Side-chain substitutions in a minibinder against ThiS

The starting design is a 94-residue helical minibinder that sets its first two helices against the strands and loops of the bacterial thiamine biosynthesis protein ThiS. All structures and binding outcomes here are computed, not measured.

Target sequence: MVLKINGEEKNIYSSINLAELLLELEIVSPHCAVALNQEVVPSSKLKQTKIHDGDNVEIVHAVGGGL

Starting design: SEEEDFFEEEDYKYNFLLAKMIQTAEMRRKGADPEAYRDRMRRFKKILLRVFRGLSRRRRREYYRRFKRAMRSFSEEDRRIFEELFEEVMREVA

On binder helix 1, Y12 lies against target V40, V41 and P42, and K13 also meets V40. Binder F16 covers target A33, V34, A35, V40, E58 and V60. Binder A19, K20 and Q23 gather around target V60, with K20 forming a salt bridge to target E58 and Q23 a hydrogen bond to the backbone of target H61.

On helix 2, binder R43 rests against target N6 and G7 and pairs with E58. Binder I47 touches target Q38 and E58, while binder R50 lies along target Q38 and forms a salt bridge with E39.

Every substitution is in the binder. Each candidate is built on and compared with the reference, the best design so far, which is initially the starting design.

1. F16M + Q23E + R43L scores far below the reference, and the complex cannot be modelled with confidence. Methionine replaces the broad ring covering the target patch around A35 and V60, while leucine cannot keep the salt bridge to target E58. Either could be costly, but their effects cannot be separated from that of Q23E.

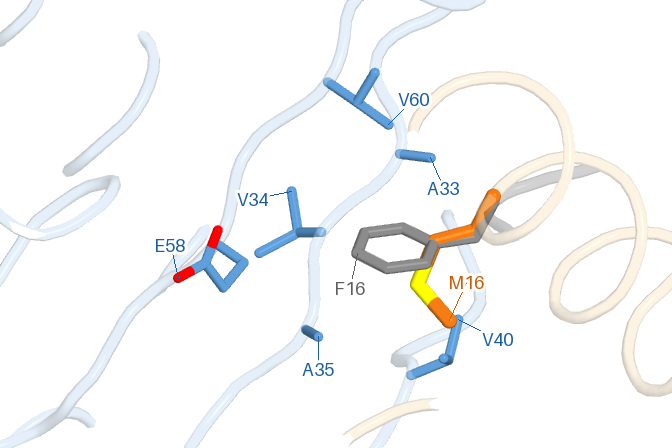
F16M, overlaid on the earlier pose, is shown by target A33, A35, V40 and V60, with the old side chain gray, the new one orange and target residues blue. Throughout, dashed lines are the polar contacts of just the one model drawn; only those that persist from model to model count as bonds in the text.

2. With K20R + Q23E + K46L, the modelled interaction gets stronger. Binder R20 keeps lysine's contacts with target E58 and V60 and adds hydrogen bonds to target N6 and the I59 backbone. Binder E23 preserves glutamine's contacts, and position 46 still only grazes target Q38. Arginine's extra hydrogen bonds are a plausible, though not isolated, source of the gain. This candidate becomes the reference.

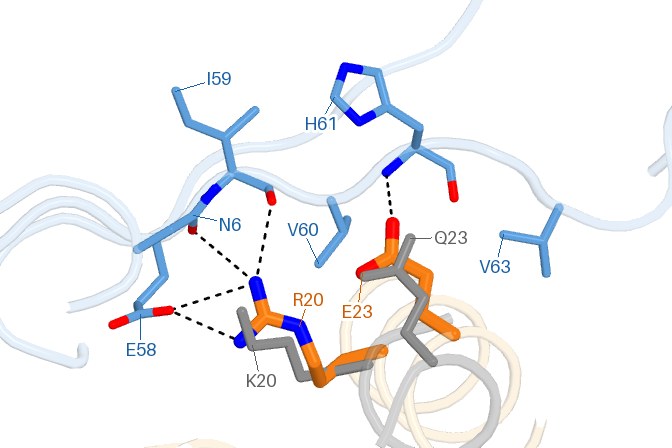
K20R and Q23E are shown with target N6, E58, I59, V60 and H61.

3. F7W + A19V scores about level with the reference, which is retained. Neither ring at binder position 7 makes lasting contact with ThiS. Valine at 19 keeps alanine's contact with target V60 and also reaches A62, so there seems to be room here, with no evident reward for filling it.

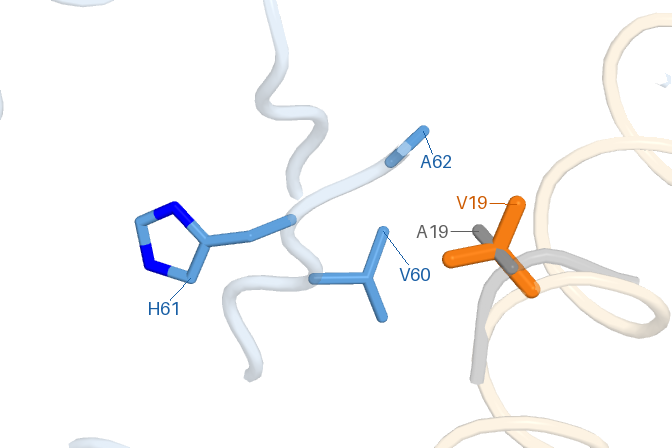
A19V is shown beside target V60, H61 and A62.

4. K13N + R43L makes the modelled interaction much weaker, leaving no reliable placement. Asparagine shortens the side chain that lay against target V40, and leucine again removes the charge paired with target E58. Both candidates with R43L have fared badly, which suggests a role for the arginine, although neither changes it alone.

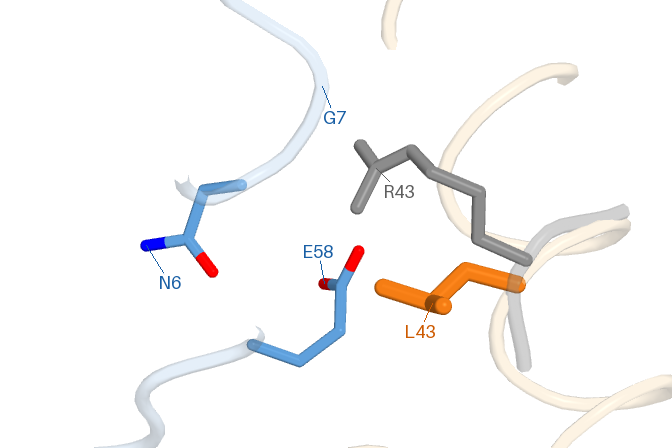
R43L, overlaid on the earlier pose, is shown near target N6, G7 and E58.

5. E4T + I47Y + R50Q falls far below the reference, with the binding arrangement left uncertain. Binder E4 had no regular partner on the target. Tyrosine puts a large ring where isoleucine fitted against target Q38 and E58, and glutamine gives up the charge that paired with target E39. Crowding or the lost salt bridge could be responsible.

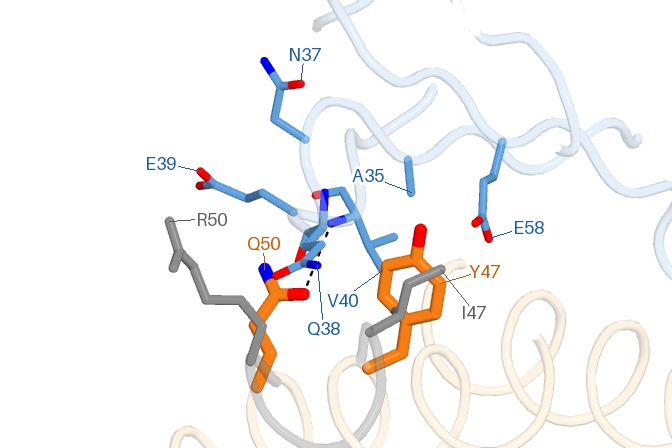
I47Y and R50Q are shown with target Q38, E39, V40 and E58.

6. For F7A + E8L + R50Y, the modelled interaction is much weaker and no dependable complex emerges. Binder F7 and E8 did not engage ThiS, so the direct change is at 50, where a neutral ring replaces the flexible arginine beside target Q38 and E39. The ring may fit poorly, though the other substitutions could affect the binder's own helix.

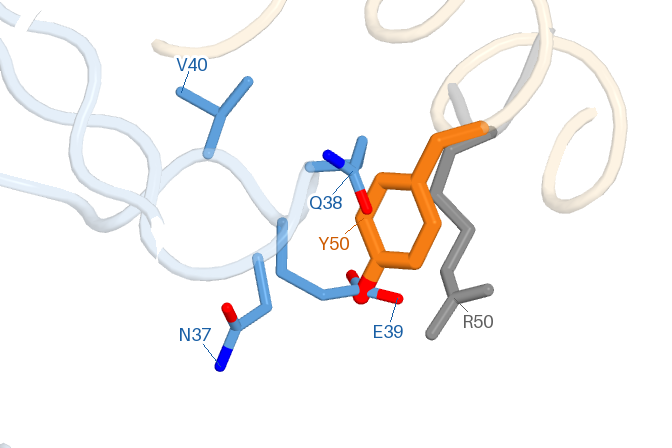
R50Y, overlaid on the earlier pose, is shown by target N37, Q38, E39 and V40.

7. E4K + F16P + L46Y also scores far below the reference, and its position on ThiS is unresolved. Binder positions 4 and 46 had little or no target contact. Proline is the likeliest cause, since it removes the ring spanning target A33 to V60 and lacks the backbone NH that a helix uses for hydrogen bonding.

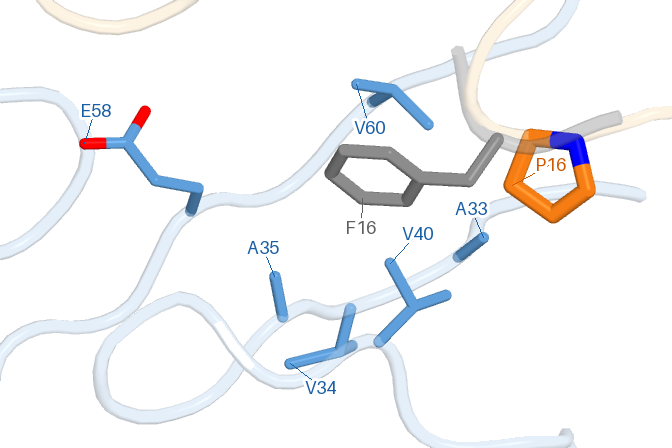
F16P, overlaid on the earlier pose, is shown against target A33, V34, A35, V40, E58 and V60.

8. E8F + Y12F + E23R leaves the modelled interaction much weaker. Binder position 8 stays out of contact, and F12 keeps tyrosine's contacts with target V40, V41 and P42. Binder R23, however, loses the hydrogen bond to the target H61 backbone and only brushes V60 and V63, while binder R20 comes away from V60. Loosened packing around that valine may explain the drop.

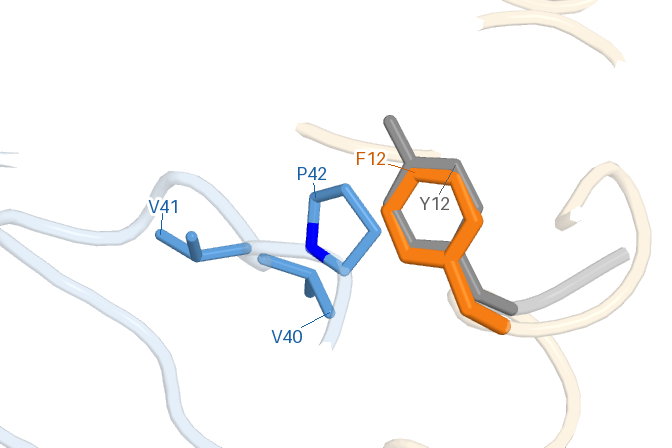
Y12F is shown against target V40, V41 and P42.

9. F7V + K13R + E23F scores below the reference. Binder position 7 remains clear of the target, and R13 meets target V40 as lysine did. Binder F23 rests on target V60 and V63 but lacks the hydrogen bond to H61, and binder R20 again leaves V60. A large side chain at 23 may disturb its neighbour one helical turn away.

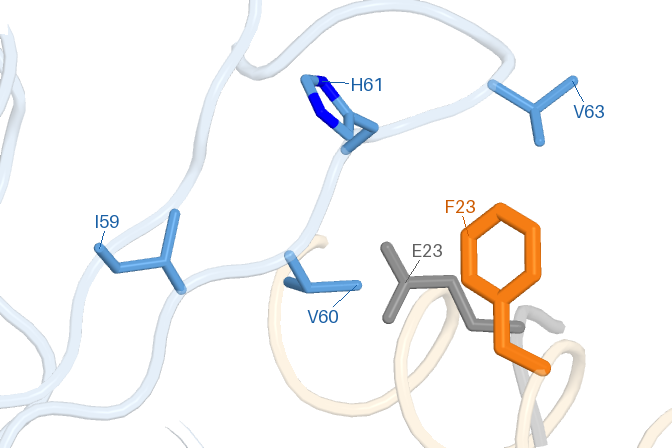
E23F is shown with target I59, V60, H61 and V63.

10. R20D + E23L scores above the reference. Binder position 20 loses its salt bridge to target E58 and its hydrogen bonds to N6 and I59, and position 23 loses its hydrogen bond to target H61. Both new residues lie against target V60. Leucine suits a nonpolar valine surface, which may outweigh the losses, but the contacts alone do not explain the gain. Both substitutions are carried into the new reference.

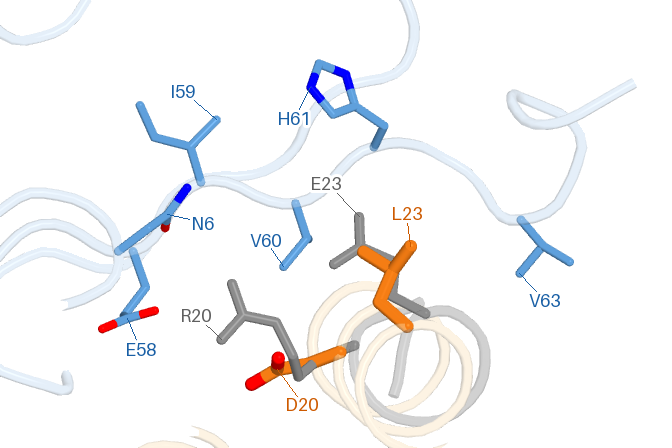
R20D and E23L are shown with target N6, E58, I59, V60 and H61.

11. After D20R + I47V, the modelled interaction gets much weaker. Binder R20 recovers its bonds to target N6, E58 and I59, while the shorter V47 keeps target Q38 but loses E58. The binder shifts: its positions 19, 20 and 23 leave target V60, and its I22 leaves V63. New contacts form from binder F6 to target L67 and from binder F7 to target H31 and C32, but these and the restored polar bonds apparently fail to compensate.

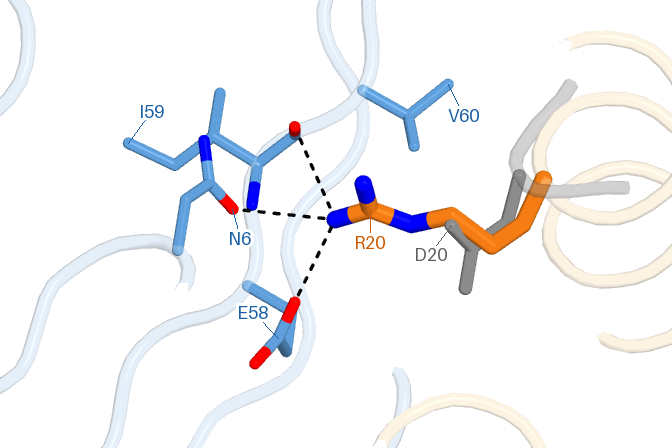
D20R is shown near target N6, E58, I59 and V60.

12. F16I + A19V scores far below the reference and yields no trustworthy arrangement. Valine at 19, beside target V60, was tolerated in candidate 3, so suspicion falls on F16I. Isoleucine is hydrophobic, but its short, branched shape probably cannot cover the target surface from A33 to V60 as a flat ring does.

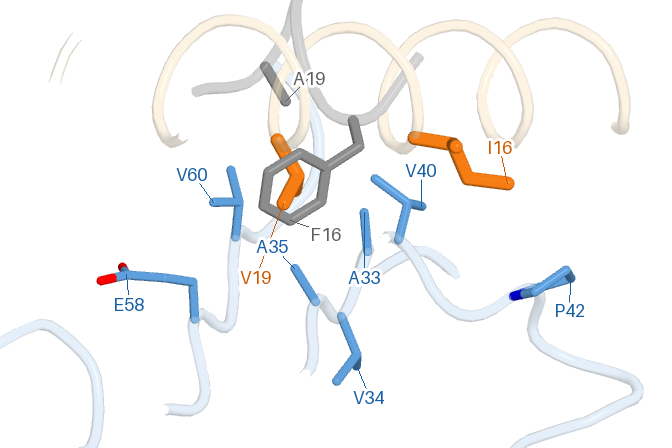
F16I and A19V are shown with target A33, A35, V40, E58 and V60.

13. L23Q + R43F + R50N gives a much weaker modelled interaction, with no clear docking position. Glutamine, present in the starting design, returns beside target V60. The other substitutions remove the charges paired with target E58 and E39, along with the hydrogen bond binder R43 makes to the target N6 backbone in the reference. Helix 2 probably loses its anchoring.

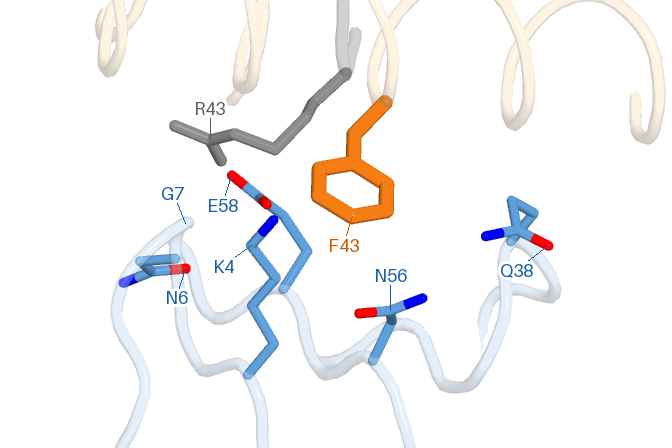
R43F is shown among target N6, G7, Q38 and E58.

14. With K13Q + R59I, the score drops far below the reference and the binder moves on the target. Binder Q13 does not maintain lysine's contact with target V40, and position 59, on helix 3, is out of contact before and after. The lost contact may matter, but it hardly explains so large an effect.

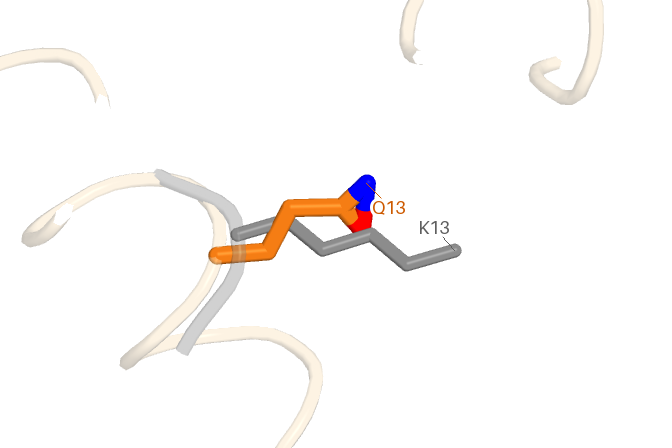
K13Q is shown with the old binder overlaid on the new pose, and no target residue is near enough to be drawn.

15. E9R + R50Q leaves the modelled interaction essentially unchanged, and the reference stays. Binder position 9 loses its faint contact with target P42 and K45. Binder Q50 still lies against target Q38 but lets go of E39, and binder D20 now sits near the like-charged target E58. The salt bridge at 50 seems dispensable here, which makes I47Y the stronger suspect in candidate 5.

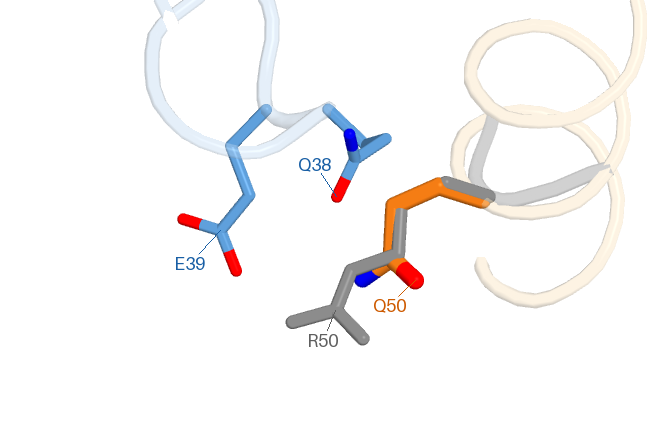
R50Q is shown beside target Q38 and E39.

16. E9W + Y12I comes out far below the reference. Binder W9 drops glutamate's light contact with target P42 and K45, a loss tolerated in candidate 15. Binder I12 retains target P42 but loses V40 and V41, suggesting that the ring's reach along this loop matters.

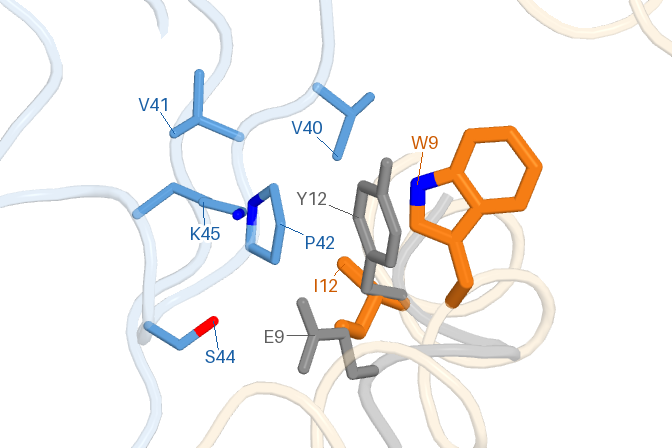
Y12I and E9W are shown with target V40, V41, P42 and K45.

17. Y12M + K13Y makes the modelled interaction much weaker, and the binder can no longer be placed reliably. Methionine removes the ring lying along target V40 to P42, while tyrosine adds bulk where lysine met V40. Either change could spoil the fit against this loop.

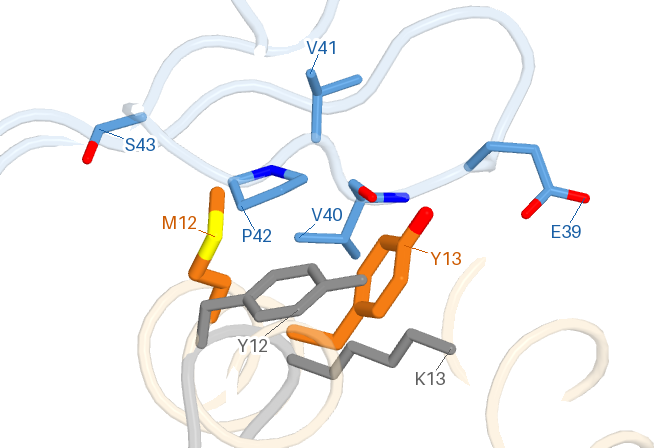
Y12M and K13Y, overlaid on the earlier pose, are shown by target V40, V41 and P42.

The best design overall is candidate 10, which differs from the start by K20D + Q23L + K46L. It scores above the starting design, and its interface is predicted with confidence.

Final design: SEEEDFFEEEDYKYNFLLADMILTAEMRRKGADPEAYRDRMRRFKLILLRVFRGLSRRRRREYYRRFKRAMRSFSEEDRRIFEELFEEVMREVA

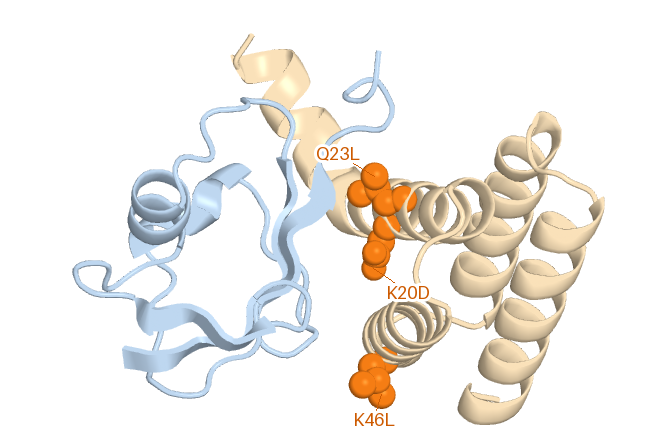
The final complex is shown with the target pale blue, the binder pale orange and the side chains that differ from the start as orange spheres.

The predictions favor a binder that covers the nonpolar surface of ThiS around V40 and V60, though every candidate combines substitutions and single-position preferences remain inferences. On helix 1, they favor phenylalanine at 16 over the target's A33 to A35 stretch, an aromatic ring at 12 along target V40 to P42, and a long, flexible residue such as lysine at 13. Around target V60, they favor alanine or valine at 19 and the pairing of aspartate at 20 with leucine at 23, with binder I22 against target V63.

On helix 2, the predictions favor arginine at 43 to pair with target E58 and isoleucine at 47 against target Q38 and E58. Position 50 appears to accept arginine or glutamine beside target Q38.

They disfavor nonaromatic residues at 12 or 16, hydrophobic residues at 43, bulky ones at 23 or 47, and shortening at 13 or 47. Extra polar bonds are no guarantee of stronger predicted binding, especially when packing against target V60 is lost.